The target is formate dehydrogenase from Gammaproteobacteria.

Target sequence: MSDDRLKYVVDMANQIALNLLHGKEQQQCVTEISHHINRFWAPSMRAQLAEAANNDNYQLEGMVILALREIKITAEN

Starting nanobody (VHH), numbered sequentially along the chain: QLQLVESGGGLVQAGGSMRLSCAASRNIIANNMGWHRQAPGKQRELVAKIAILGTTYADSVKGRFTISRDNTKNTVYLQMNSLKVEDTAVYYCAAFDQTSGEKYWGQGTQVTVSS

Modelled complex:
Amino acid sequence: MSDDRLKYVVDMANQIALNLLHGKEQQQCVTEISHHINRFWAPSMRAQLAEAANNDNYQLEGMVILALREIKITAEN
Amino acid sequence: QLQLVESGGGLVQAGGSMRLSCAASRNIIANNMGWHRQAPGKQRELVAKIAILGTTYADSVKGRFTISRDNTKNTVYLQMNSLKVEDTAVYYCAAFDQTSGEKYWGQGTQVTVSS
């Protein structure tokens, strides 16, 4: 309906991962994703990404999935 | 391809405990893993899910069942305590691969709770 409110943050996170430079080690890429999101995304957007990761309706790039462990997420149900 | 193999089911008296295991054929770190069950004549229902950042339980099992995972062994567990006759069902392990969008199921294991 009106309400794929998580799609926007999913698409943005995946775009960050897809734009990564070749030749970097995996952990470096993961840290770049998490650092960008922690620095530039609003807390509500970070919470929305975490919600999407717990939801079987969204696909996430592998680097985004790994980066989720380093993203600062406010604990809300 | 991801293969899931459940074990640990069987017959148990009401009030007893049982632990189900689900062995995955490959690394499951990027997967949301879960247990579903289907009682005779009923639709399959989610029992517990362990996602990347959290867990979810059906209301009927909260406080009695605990899902956990060991990514080094590619294994997911369901600890079932205070079992009730109503918990009798075939229990299925499920995986959702967030990178591919594909969902995988195990063969199921029978849990029978006798009064």

All structures and changes in binding described here are computed, not measured.

## Mutant 1: T99Y

T99Y puts an aromatic ring in the binder's CDR3. The starting design, which is the first reference, has no reliably modelled pose, so the contacts of Thr99 are unknown. The mutation is predicted to weaken binding. The mutant also lacks a reliable pose, leaving the loss unexplained.

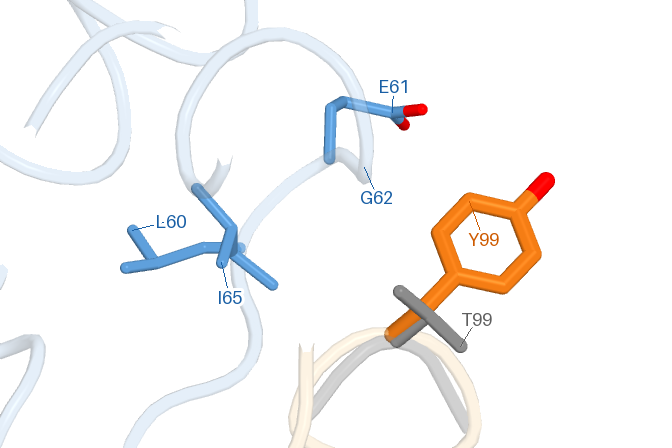
T99Y near target Leu60, Glu61, Gly62 and Ile65, with the old side chain gray, the new one orange and target residues blue. These views use one predicted model apiece and draw its polar contacts as dashes; the discussion ignores those that don't recur across predictions.

## Mutant 2: K49G

K49G removes the long, positive side chain of Lys49 in CDR2, whose partners are unknown. With it in place, the binder is expected to bind worse. No dependable pose emerges to distinguish lost charge from added backbone flexibility as the cause.

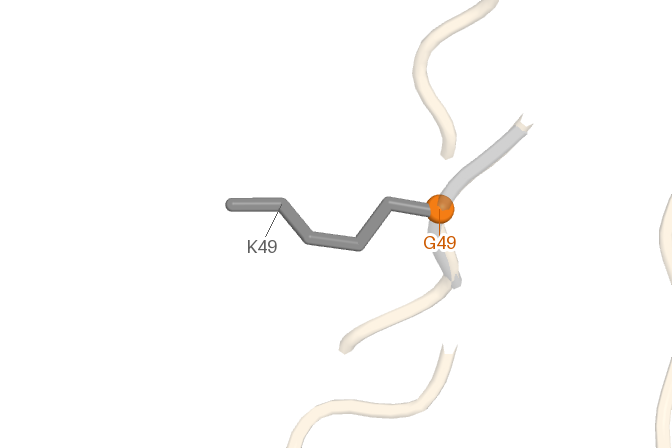
K49G, with the old binder laid onto the new pose and no target residue close enough to draw.

## Mutant 3: G54Q/F96K

G54Q/F96K adds a polar side chain in CDR2 and trades a CDR3 ring for a positive charge. Neither old residue has assignable contacts. The complex is predicted to form less readily. Its geometry remains uncertain, and neither mutation can be blamed alone.

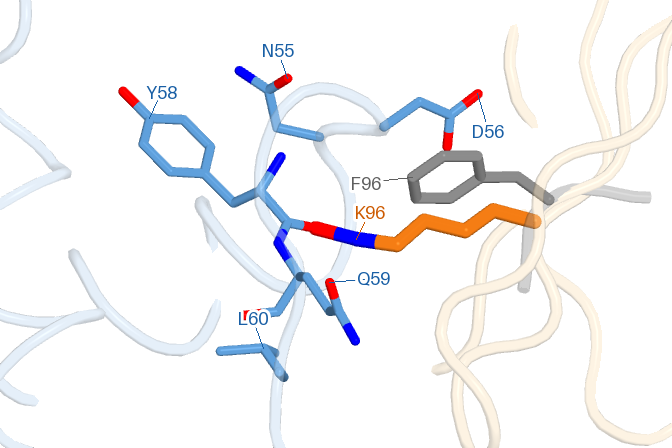
F96K near target Asn55, Asp56, Tyr58, Gln59 and Leu60.

## Mutant 4: L53D

L53D replaces the binder's hydrophobic Leu53, a CDR2 residue with undefined contacts, with an acid. The prediction makes it a losing mutation. There is no trustworthy pose to inspect, though the position may prefer a nonpolar side chain.

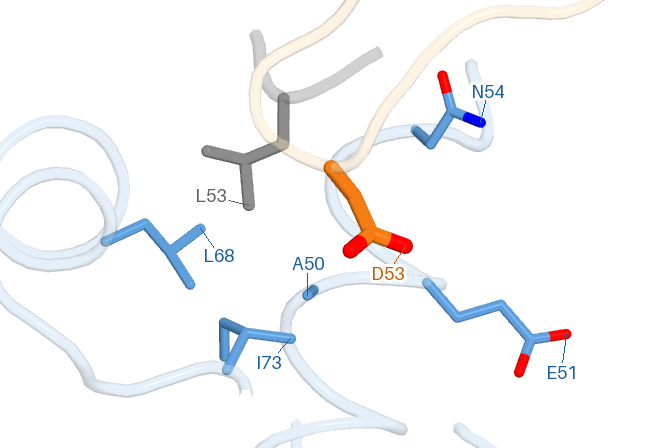
L53D near target Ala50, Glu51, Asn54, Leu68 and Ile73.

## Mutant 5: I52M

I52M exchanges the branched Ile52 of CDR2, also without known partners, for flexible methionine. Modelled with the target, this variant appears to be a weaker binder. Its placement is too uncertain to suggest why.

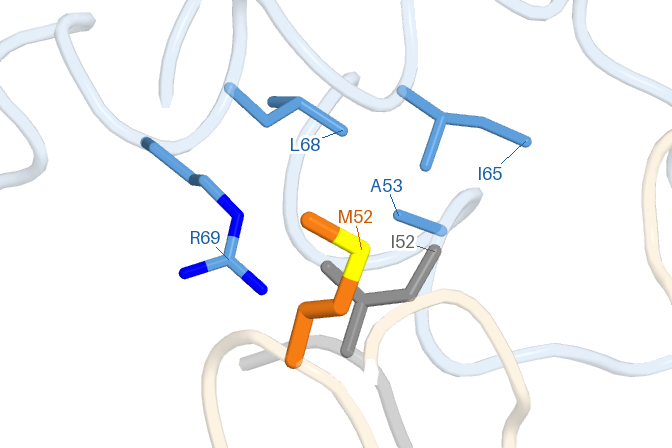
I52M near target Ala53, Ile65, Leu68 and Arg69.

## Mutant 6: A51D/S100T

A51D/S100T adds an acid to CDR2 and a methyl group to CDR3, at positions with no established contacts. Predicted affinity decreases against the reference. The pose is unresolved, and the two effects cannot be separated here.

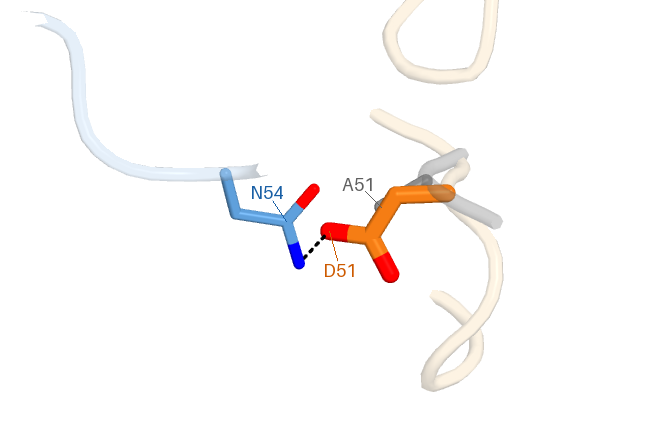
A51D near target Asn54, with the old binder laid onto the new pose.

## Mutant 7: A51N

A51N puts a neutral amide in place of the binder's small Ala51, whose surroundings are uncertain. This weakens computed binding. No reliable contacts explain it, but losses in both mutants at this position would fit a site with little room.

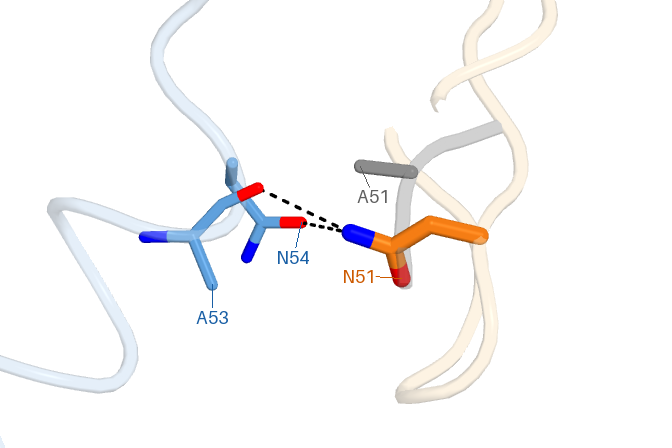
A51N near target Ala53 and Asn54.

## Mutant 8: I52L

I52L moves a side-chain branch one carbon away from the binder's backbone. The reference is still the starting design, where Ile52 has no defined contacts. With leucine in place, the binder is expected to bind better, and this mutant becomes the reference.

The complex now has a credible pose, with binder Leu52 resting against target Ala53 and Ile65, both in helices. Since isoleucine and methionine are also hydrophobic, leucine's advantage probably lies in its shape.

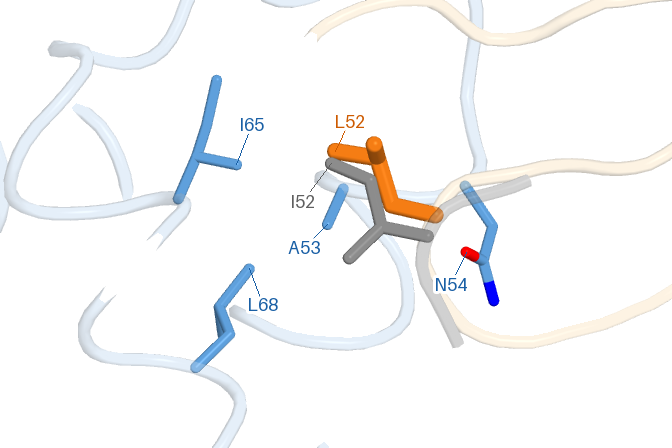
I52L near target Ala53, Asn54, Ile65 and Leu68.

## Mutant 9: Q98K

Q98K replaces a CDR3 amide with a charged amine. Binder Gln98 hydrogen-bonds to the backbone of target Asn55 and Tyr58, touches Ile65, and pairs backbone to backbone with Leu60. Upon mutation, the complex is predicted to form far more readily, and Q98K joins I52L in the reference.

Binder Lys98 keeps those hydrogen bonds and adds others to the backbone of target Ala52 and Ala53. Its packing shifts from Ile65 to Ala53 and Leu60. The likely benefit is a positive charge among the carbonyl oxygens where a target helix gives way to a loop.

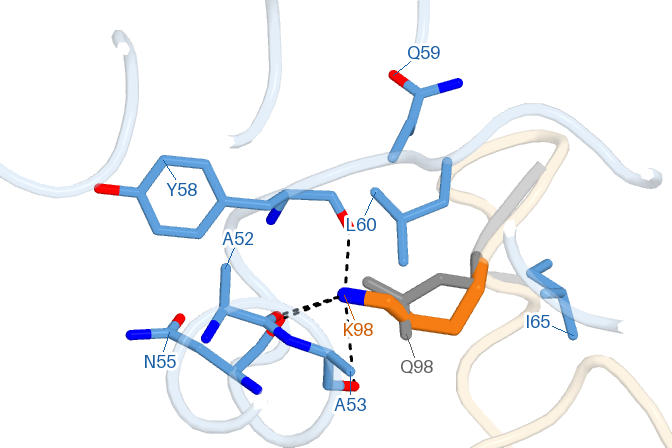
Q98K near target Ala52, Ala53, Asn55, Tyr58, Leu60 and Ile65.

## Mutant 10: F96W/S100H

F96W/S100H enlarges two CDR3 residues. Binder Phe96 lies against target Asp56, and the backbone of Ser100 hydrogen-bonds to target Gln59. In the prediction, this pair loses by a wide margin. The binder can no longer be placed reliably. One or both larger rings may crowd the target loop, but neither is tested alone.

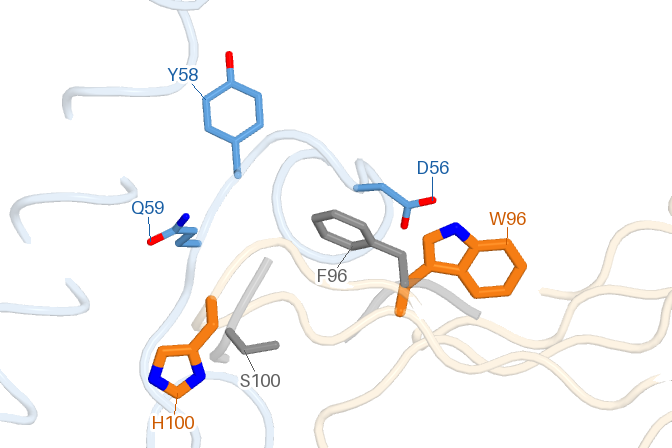
F96W/S100H near target Asp56, Tyr58 and Gln59.

## Mutant 11: N32Y

N32Y puts a bulky ring in CDR1, where Asn32 hydrogen-bonds to target Asp56 and the backbone of target Ala53. The modelled variant appears to be a much weaker binder. It has no dependable pose, probably because tyrosine cannot reproduce the compact amide's hydrogen bonds in the same space.

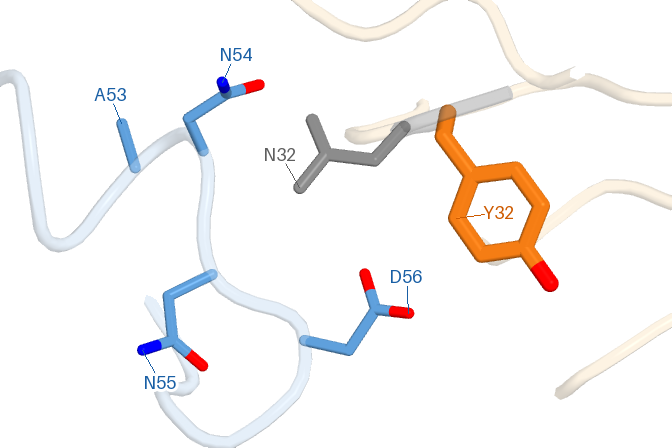
N32Y near target Ala53, Asn54, Asn55 and Asp56.

## Mutant 12: T99V/K103R

T99V/K103R swaps a hydroxyl for a methyl and an amine for a guanidinium, both in CDR3. Binder Thr99 hydrogen-bonds through its backbone to target Gln59, while Lys103 has no persistent target contact. Predicted affinity increases, and both mutations enter the reference.

Binder Val99 retains the backbone bond, and Arg103 forms a salt bridge with target Asp56. Arginine's longer reach toward the carboxylate is a plausible source of the gain, although valine may also contribute.

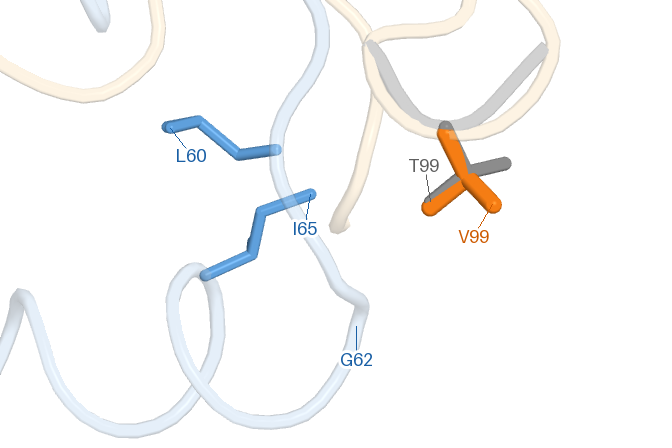
T99V near target Leu60, Gly62 and Ile65.

## Mutant 13: K49R/L53Y

K49R/L53Y enlarges two CDR2 residues. Binder Lys49 forms a salt bridge with target Asp56 and hydrogen-bonds to the backbone of Asn54. Binder Leu53 sits against target Ala50, Ala53 and Leu68, with its backbone bonded to Asn54. The pair weakens predicted binding.

Arg49 and Tyr53 preserve these contacts, and the tyrosine also touches target Ile73 and hydrogen-bonds to the backbone of Leu68. The contacts do not explain the loss, which shows that a more extensive interface need not be a better one.

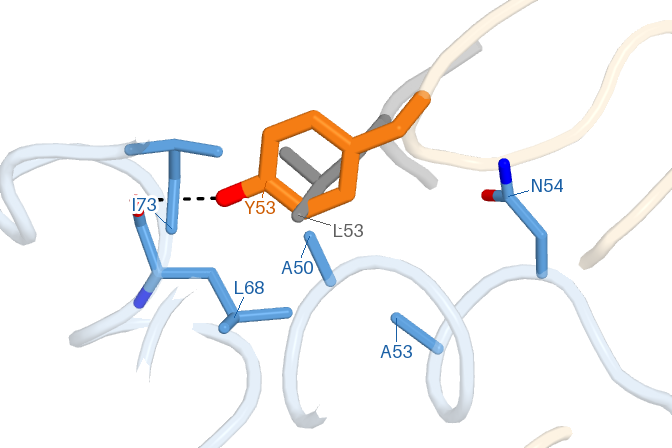
L53Y near target Ala50, Ala53, Asn54, Leu68 and Ile73.

## Mutant 14: A30L/L53F

A30L/L53F adds hydrophobic bulk to CDR1 and CDR2. Binder Ala30 touches target Ile65, and Leu53 covers target Ala50, Ala53 and Leu68. With both mutations, the binder is expected to bind worse.

The old contacts persist, while binder Leu30 reaches target Leu66, and binder Phe53 and Ile29 meet target Arg69. Both mutants with a ring at position 53 lose, suggesting that leucine fits better, but each carries a second mutation that could be responsible.

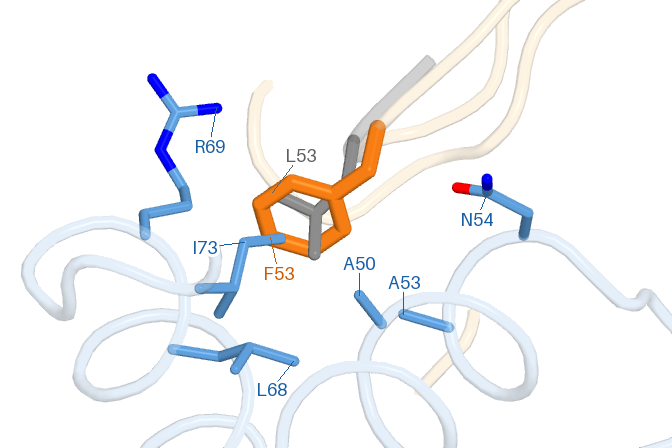
L53F near target Ala50, Ala53, Leu68, Arg69 and Ile73.

## Mutant 15: L52I/K98Q

L52I/K98Q restores two starting residues. Binder Leu52 contacts target Ala53, Ile65 and Leu68, while Lys98 bonds to the target backbone and lies along Ala53 and Leu60. The complex is predicted to form far less readily.

Binder Ile52 touches only target Ile65. Gln98 loses the packing against target Leu60 but here keeps all of lysine's hydrogen-bond partners, so lysine's advantage may come from charge and packing. The loss agrees with the earlier single mutants, though each reversion's share is unknown.

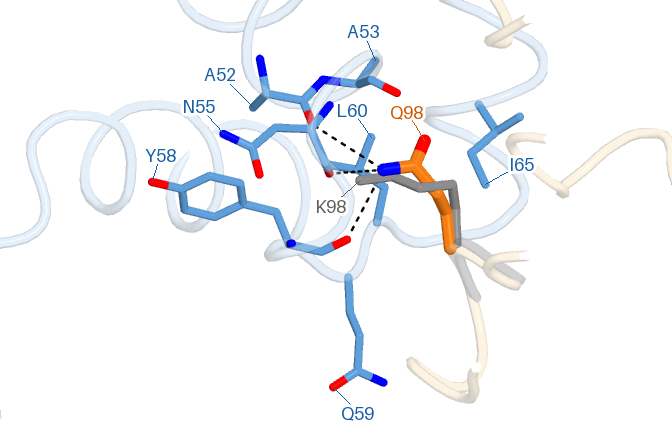
K98Q near target Ala52, Ala53, Asn55, Tyr58 and Leu60.

## Mutant 16: S100T

S100T adds a methyl group to binder Ser100, whose backbone hydrogen-bonds to target Gln59. The mutation is roughly neutral for predicted binding, and the reference keeps serine. Thr100 makes the same bond, as might be expected of a contact that does not use the side chain.

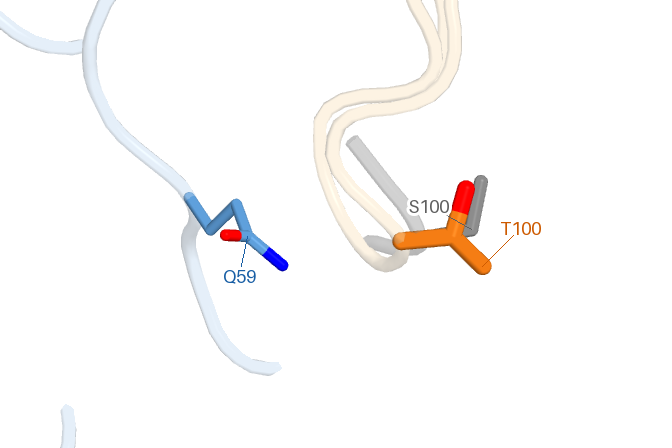
S100T near target Gln59.

## Mutant 17: L53A/K98M

L53A/K98M shortens one binder side chain and removes the charge from another. Leu53 contacts target Ala50, Ala53 and Leu68, and Lys98 bonds to the backbone of target Ala52, Ala53, Asn55 and Tyr58. Modelled in complex, the variant looks like a far weaker binder.

Binder Ala53 keeps its backbone bond to target Asn54 but packs only against Ala50. Met98 lies against target Ala53, Leu60 and Ile65 and still pairs with the Leu60 backbone, but the amine's hydrogen bonds are gone. Either loss could matter, and a new backbone bond from binder Gly54 to target Asn54 apparently does not compensate.

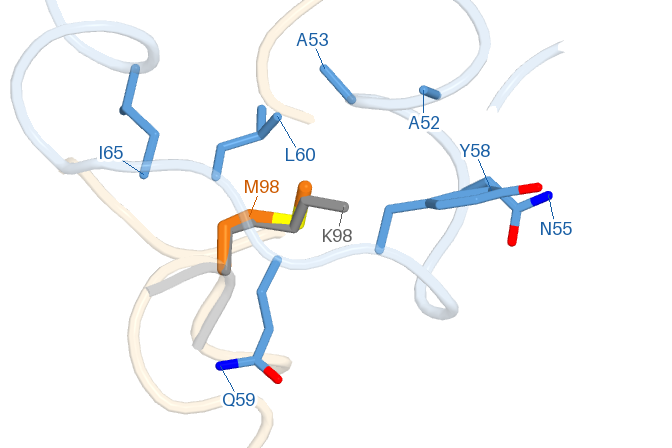
K98M near target Ala52, Ala53, Asn55, Tyr58, Leu60 and Ile65.

## Final design

The best design is mutant 12, which carries I52L/Q98K/T99V/K103R. It is predicted to bind far better than the starting design, and its interface is modelled with confidence.

Final sequence: QLQLVESGGGLVQAGGSMRLSCAASRNIIANNMGWHRQAPGKQRELVAKIALLGTTYADSVKGRFTISRDNTKNTVYLQMNSLKVEDTAVYYCAAFDKVSGERYWGQGTQVTVSS

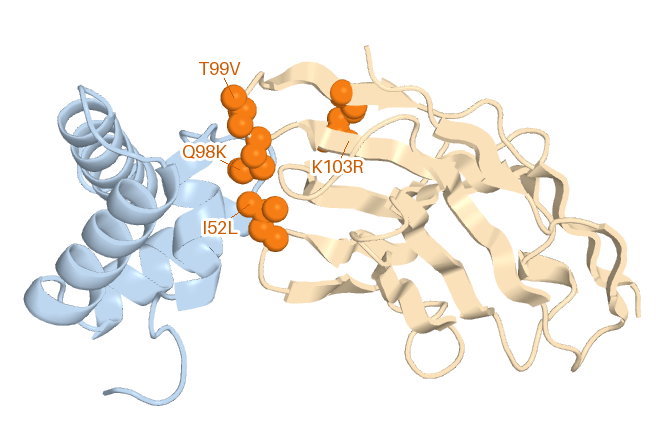
The whole final complex, with the target pale blue, the binder pale orange and side chains that differ from the start as orange spheres.

## What the target wants

The predictions most clearly favor leucine at binder position 52, fitted against target Ala53, Ile65 and Leu68, and lysine at 98, bonded to the backbone of target Ala52, Ala53, Asn55 and Tyr58. Each is supported by a single mutation. Binder Ala30 and Leu53 extend the nonpolar contact with the helices, and small Ala51 sits against target Asn54.

Around target Asp56, the favored binder supplies positive charges from Lys49 and Arg103, a compact amide from Asn32 and a ring from Phe96. Arg103 is supported only together with Val99. Binder positions 99 and 100 hold target Gln59 through their backbones, and either serine or threonine serves at 100.

The predictions disfavor tyrosine at 32 and, on the evidence of paired mutations, larger rings at 96 and 100, an aromatic or alanine at 53, and methionine at 98. Acids at 51 or 53, asparagine at 51, glycine at 49 and tyrosine at 99 also appear in losing mutants, though without reliable poses. Overall, the models favor well-fitted aliphatic side chains and well-placed positive charges over added bulk.